Interviewer: The target is a bacterial DUF86 domain-containing protein, or possibly one domain of it. Its sequence is: MVFKRESIEDRLMKLDQALKVLEEYKSISWDKYQADIKIQWIIERGFIIIAEMVFDIGAHILSSIYREYCDEYEEIIKGVAGKQIISQNLAKGLEGFGGFRNVLIHEYVKLDAKKVYDALTAKLDILERFKKEIAEWVAKQG

The starting design is a 78-residue minibinder: SREEEEREREFFRELKRLALEYARTGDERYLDEMERLIRSATAEGVIKGRPGLSPAALARIVAELYRADVVARLRRRR

The predicted pose of the binder on its target:
């Protein structure tokens, strides 16, 4: 199995695009977020895209280089941190993101707008660091 | 309560089962059952639903999310 730098770079581009969209709303008040269903949908969709890119990147590295397959998203984060692809501090900051992604996908009917709002205001910096650390790792591979 | 939590867990277990069967077969009867399940659970207070989204709309969204997740998982195993 051959590691494909271009596959990761394509995902990093999509991750960056989604993060830029969400950044536009990072300072929104709870009252405004709660009142605007269109903004909620944008943020929810953005987080789904971000989560897919984060876990697709991690899974690709683990499978293509280390022949490791993780079915659980938290295992992907621990795996790439254990291989020193991302820092331990970043992995700690991403704790619970796999669970958050699972709620967005599998528990959509009960999605708590406050939890998504809290993620919007608290998680963008950590997700930006993921993008940066992966990009730095990719540069070293080549 | 524990009883409320168990009813919610059973709801999500059944919703997942129907969504995966819809993803596997394309049989619209599973989507119809998902809608009925969401409508009943909302009326009974098992879930609170989503503002601005009918049970029919929620069923279609959930079905799409599960279908996309299945595709993504198959892609990752290659």
């Amino acid at each position: 199995m051959v590691f494909k730098r271009e596959s990761i770079e394509d995902r990093l581009m999509k991750l960056d695009q989604a993060l830029k969209v969400l950044e536009e709303y990072k300072s929104i008040s709870w009252d405004k977020y709660q009142a605007d269903i269109k903004i909620q949908w944008i943020i929810e969709r953005g987080f789904i895209i971000i989560a897919e890119m984060v876990f697709d990147i991690g899974a690709h590295i683990l499978s293509s280089i280390y022949r490791e397959y993780c079915d659980e998203y938290e295992e992907i984060i621990k795996g790439v941190a254990g291989k020193q692809i991302i820092s331990q501090n970043l992995a700690k900051g991403l704790e619970g993101f796999g669970g958050f992604r699972n709620v967005l996908i599998h528990e959509y009917v009960k999605l708590d707008a406050k939890k998504v709002y809290d993620a919007l205001t608290a998680k963008l910096d950590i997700l930006e660091r993921f993008k940066k650390e992966i990009a730095e790792w990719v540069a070293k591979q080549g | 309560s524990r009883e409320e939590e168990e009813r919610e867990r059973e709801f999500f277990r059944e919703l997942k089962r129907l969504a995966l069967e819809y993803a596997r077969t394309g049989d619209e009867r599973y989507l119809d059952e998902m809608e009925r399940l969401i409508r009943s659970a909302t009326a009974e207070g098992v879930i609170k639903g989503r503002p601005g989204l009918s049970p029919a709309a929620l069923a279609r969204i959930v079905a799409e999310l599960y279908r996309a997740d299945v595709v993504a998982r198959l892609r990752r195993r290659r």

Where does it sit?

Designer: Against several target helices and the loop from Y108 to L111, a surface mixing hydrophobic and charged side chains. All structures and binding outcomes here come from computation, and none from measurement.

Interviewer: Binder I61, in helix 3, rests against target Y108. What does I61A do?

Designer: Predicted binding is weaker, and the binder has no reliable placement. Alanine is probably too small to cover the aromatic ring. The starting design stays.

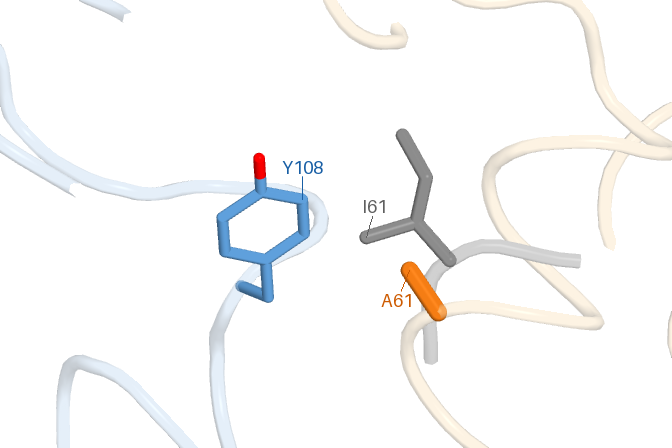
Binder swap I61A by target Y108, with the old side chain gray, the new one orange and target residues blue. Throughout, dashed lines are the polar contacts of just the one model drawn; the discussion ignores those that don't recur across predictions.

Interviewer: What about I47V with R73K? The binder's loop residue I47 touches target V109. Its R73, in helix 3, lies against target Y73 and hydrogen-bonds to the backbone of target D71, near the like-charged R101.

Designer: Predicted binding is stronger, making this the best design so far. Valine still touches V109 and lysine still touches Y73, though the backbone bond goes, as does a hydrogen bond from binder D69 to Y73. Less repulsion from R101 might help, but neither swap is tested alone.

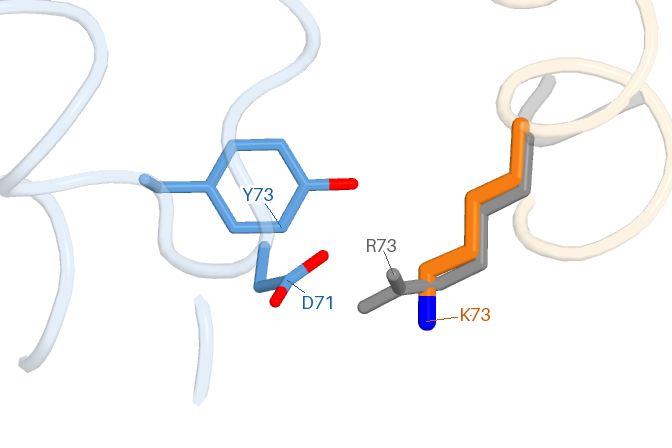
Binder swap R73K beside target D71 and Y73.

Interviewer: Binder L53, in the loop, contacts target W41, and Y66, in helix 3, contacts target H106. How do L53I and Y66N fare together?

Designer: They give stronger predicted binding, and both carry forward. I53 reaches target I37 as well as W41, while N66 only grazes I105 and H106. Binder R50 gains hydrogen bonds to target Q40 and the L111 backbone. The loop may be better seated, though the credit belongs to the pair.

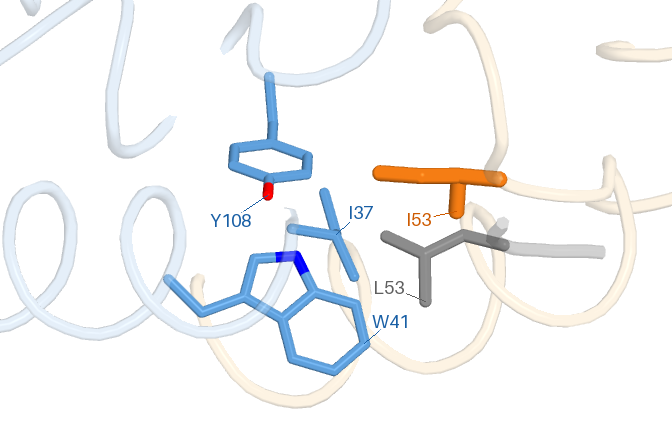
Binder swap L53I with target I37, W41 and Y108.

Interviewer: Binder A68, in helix 3, has no lasting contact with the target. What happens with A68F?

Designer: Predicted binding is stronger, so F68 joins the best design so far. Its ring lies against target I48, E52 and I105. It probably buries hydrophobic surface that alanine cannot reach.

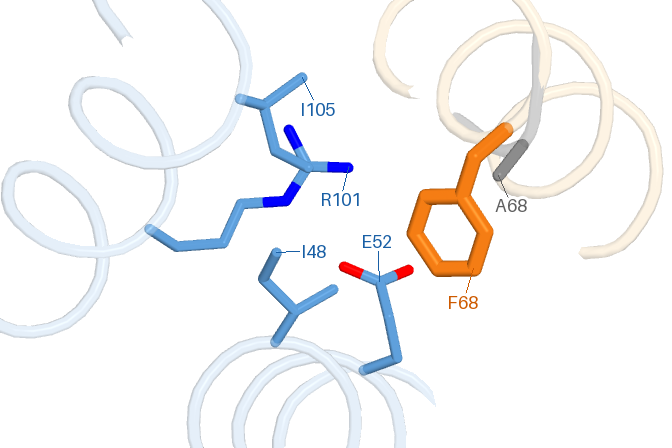
Binder swap A68F among target I48, E52, R101 and I105.

Interviewer: And I38V with K73N? Binder I38, in helix 2, touches target V109, and binder K73 now sits near the positive target R101.

Designer: Predicted binding is much weaker, and both are dropped. N73 hydrogen-bonds to target Y73, but V38 loses steady contact. Binder F68 also leaves target I105, binder D69 loses a hydrogen bond to H106, and binder R75 loses a salt bridge to E52. Those losses seem to outweigh the new bond, whichever swap causes them.

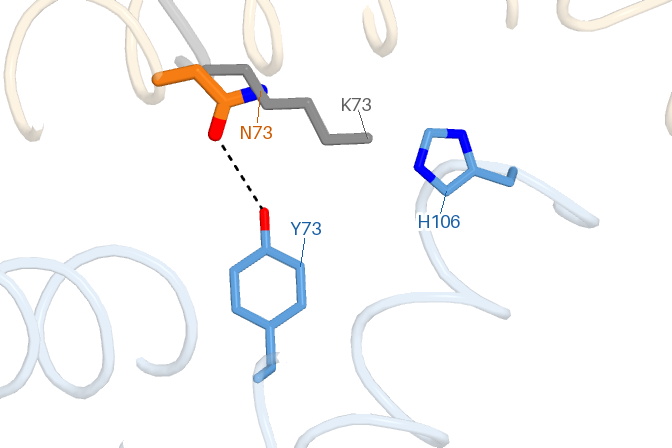
Binder swap K73N near target Y73 and H106.

Interviewer: Binder F11, in helix 1, also leans on target V109. What comes of F11Y?

Designer: Much weaker predicted binding, with no dependable docked position, so F11 stays. Tyrosine adds only a hydroxyl, but burying a polar group without a partner is costly, and that may be the trouble beside valine.

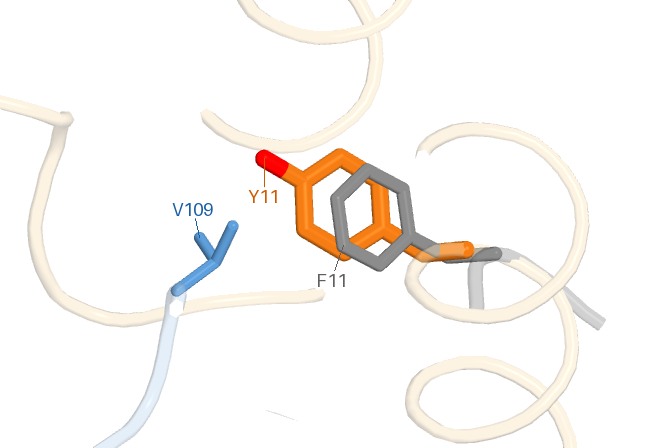
Binder swap F11Y by target V109, overlaid on the earlier design's pose.

Interviewer: Binder R76, in helix 3, forms salt bridges with target E52 and D56, touches F55 and A59, and hydrogen-bonds to target Y73, although R101 is close. What does R76S do?

Designer: It leaves predicted binding far weaker, and R76 is kept. Serine holds no steady contact with the target. Arginine probably suits this spot because its long stem covers hydrophobic surface while its charged tip meets the acids.

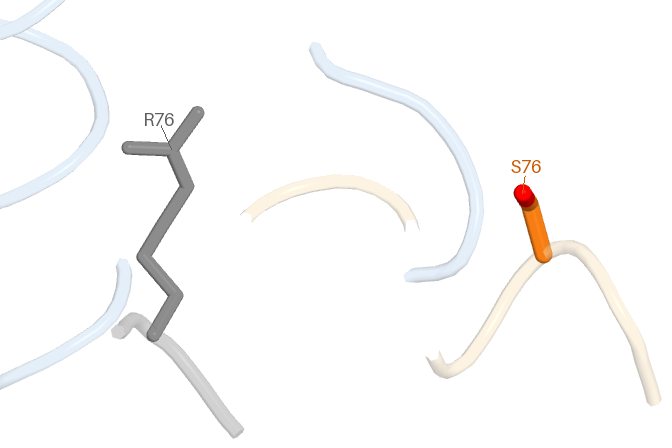
Binder swap R76S, with the old binder overlaid on the new pose and no target residue close enough to draw.

Interviewer: Binder D69, on the same helix, pairs with target R101, touches I105 and hydrogen-bonds to H106. How about D69S?

Designer: Predicted binding becomes much weaker, and the binder's position is uncertain. Serine can hydrogen-bond, but it is shorter and uncharged, so it likely cannot replace the salt bridge. D69 remains.

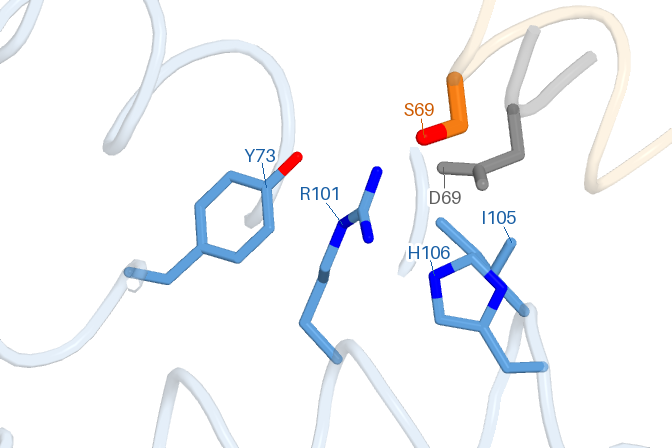
Binder swap D69S with target Y73, R101, I105 and H106.

Interviewer: Also in helix 3, binder E64 makes a salt bridge with target R45, and L65 sits against target I105 and Y108. What follows from E64Y with L65M?

Designer: Predicted binding is far weaker, with no trustworthy arrangement of the complex, and neither is kept. Tyrosine removes the charge facing R45, and methionine replaces a branched side chain with a more flexible one. Either could be responsible.

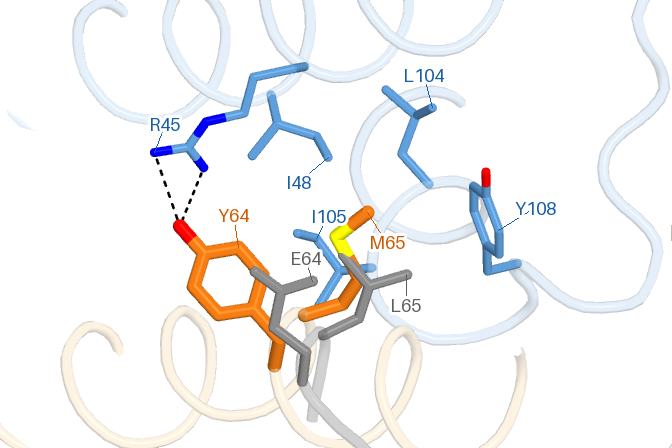
Binder swaps E64Y and L65M with target R45, I48, L104, I105 and Y108.

Interviewer: The binder's loop residue R50 pairs with target E44, hydrogen-bonds to Q40, Y108 and the L111 backbone, and touches V109. What does R50L give?

Designer: A much weaker predicted interaction, and no convincing placement. Leucine can supply hydrophobic contact, but neither charge nor side-chain hydrogen bonds, which this polar spot appears to need. R50 stays.

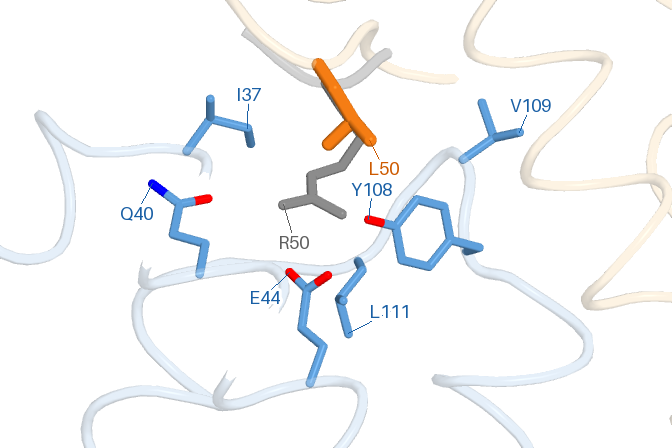
Binder swap R50L, overlaid on the earlier design's pose, with target I37, Q40, E44, Y108, V109 and L111.

Interviewer: In helix 3, binder L58 and L65 both touch target Y108, and L65 also meets I105. What about L58I with L65W?

Designer: Predicted binding is much weaker, so both leucines remain. I58 shifts to target V109, and W65 contacts R45, I48 and I105, so both leave Y108. Binder R50 and I53 pick up that ring and binder N66 bonds to H106, but binder F68 loses I105. Tryptophan may crowd its neighbour, though the isoleucine could matter too.

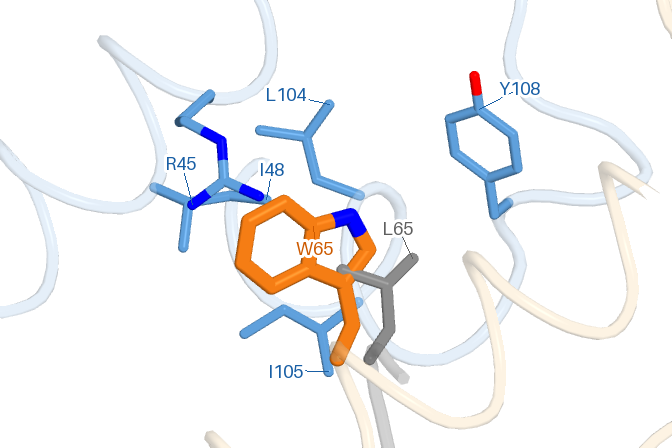
Binder swap L65W among target R45, I48, L104, I105 and Y108.

Interviewer: Binder I61 now touches target W41 as well as Y108. How does I61L compare?

Designer: Its predicted binding is far weaker, and I61 is retained. Leucine touches the same rings, so the contacts don't explain the result. Given the alanine result too, isoleucine's particular shape may matter as well as its size.

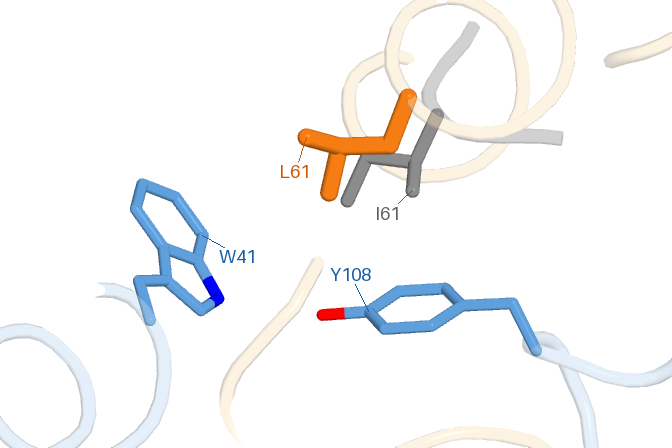
Binder swap I61L beside target W41 and Y108.

Interviewer: Suppose I61L, at that same spot by the target's rings, comes with K16A. Binder K16, in helix 1, only brushes target H106.

Designer: Predicted binding is again much weaker than for the best design so far, and now the docking is unreliable. I61L alone already costs a great deal, so this says little about K16A beyond its failing to compensate. Neither carries forward.

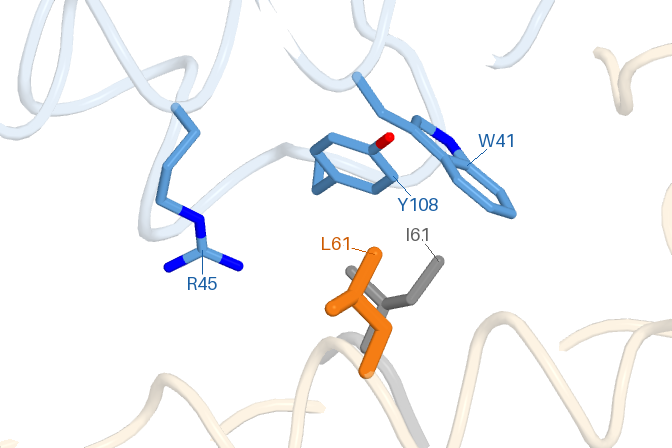
Binder swap I61L, overlaid on the earlier design's pose, with target W41, R45 and Y108.

Interviewer: What of L58Y with R76V? Binder L58 rests on target Y108, while R76 spans target E52, F55, D56, A59 and Y73.

Designer: The pair makes predicted binding far weaker, with no settled placement, and is discarded. Valine, like serine, lacks arginine's reach and charge, which could be explanation enough. The effect of tyrosine at 58 can't be separated.

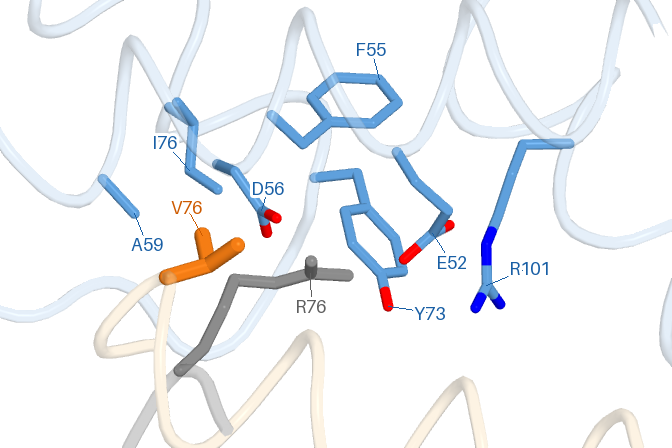
Binder swap R76V, overlaid on the earlier design's pose, with target E52, F55, D56, A59, Y73, I76 and R101.

Interviewer: Binder E8, in helix 1, makes a salt bridge with target K110. Binder R75, in helix 3, pairs with target E52 and D56, near the like-charged R11. How do E8D and R75Y fare?

Designer: Much weaker binding is predicted, and the complex has no reliable geometry, so both are left out. Aspartate keeps the charge but may fall short of K110, while tyrosine gives up the attraction to the acids. Their separate costs are unknown.

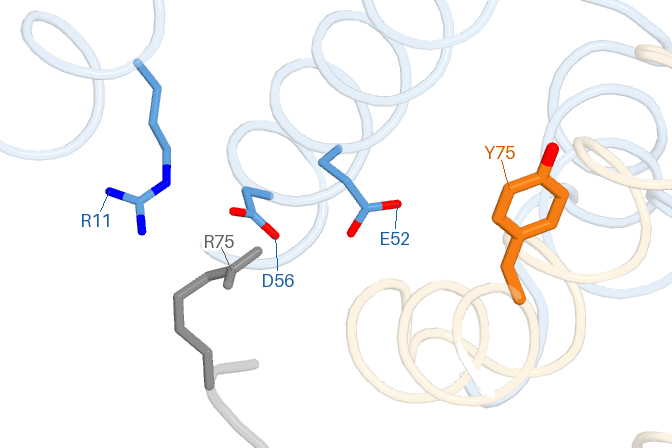
Binder swap R75Y, overlaid on the earlier design's pose, with target R11, E52 and D56.

Interviewer: And V62M with D69E, both in helix 3? Binder V62 just skims target V109, and D69 engages target R101, I105 and H106.

Designer: Predicted binding comes out far weaker, and neither is adopted. M62 spreads over target H106 through V109. E69 keeps the R101 salt bridge and bonds to target Y73, but loses I105 and the H106 hydrogen bond. Binder L58 gains V109 and binder N66 bonds to H106, yet binder F68 loses I105 and binder R75 loses its salt bridges. The longer side chains may displace helix 3, at a cost the new contacts don't repay.

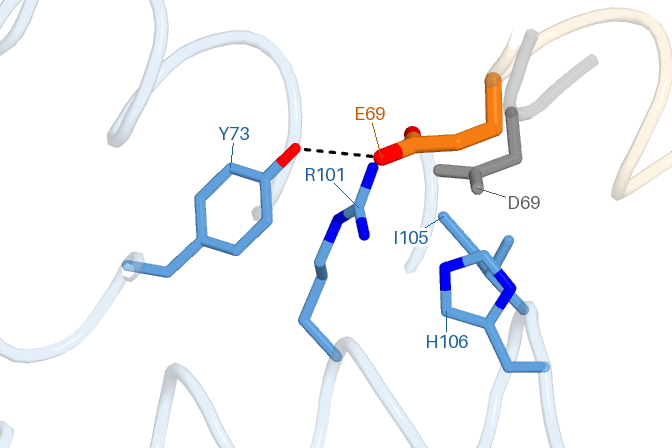
Binder swap D69E with target Y73, R101, I105 and H106.

Interviewer: Which design is best overall?

Designer: The one carrying I47V, L53I, Y66N, A68F and R73K. Its predicted binding is much stronger than the starting design's, and its interface is modelled with confidence. Its sequence is: SREEEEREREFFRELKRLALEYARTGDERYLDEMERLIRSATAEGVVKGRPGISPAALARIVAELNRFDVVAKLRRRR

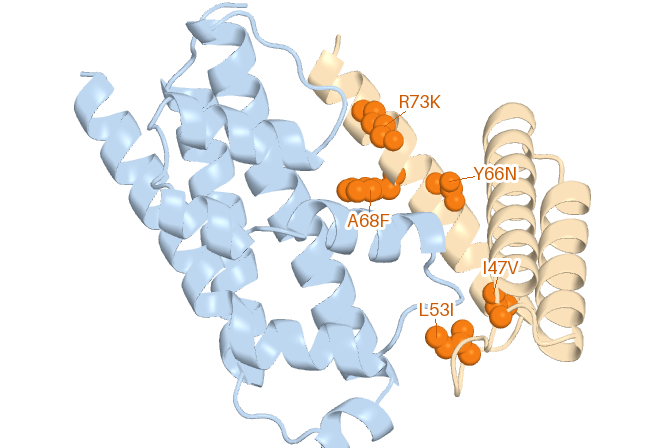
The final complex, with the target pale blue, the binder pale orange and side chains that differ from the start as orange spheres.

Interviewer: So what does this target want from a binder?

Designer: The predictions favor closely fitted hydrophobic side chains with charged partners around them. Binder F11 covers target V109, L58 and L65 meet Y108, I61 spans W41 and Y108, I53 reaches I37 and W41, and F68 covers I48 and I105. They favor arginine at binder 50 for target E44 and its polar neighbours, arginine at 76 for E52 and D56, and aspartate at 69 for R101. Binder E8, E64 and R75 also face opposite charges, though the evidence for them comes only from paired swaps.

They disfavor short or uncharged replacements at binder 50, 69 and 76, a hydroxyl on F11, and alanine or even leucine at 61. Added bulk helps in the models at 68, where alanine leaves surface untouched, but designs that gain contacts while pulling F68 off target I105 have much weaker predicted binding.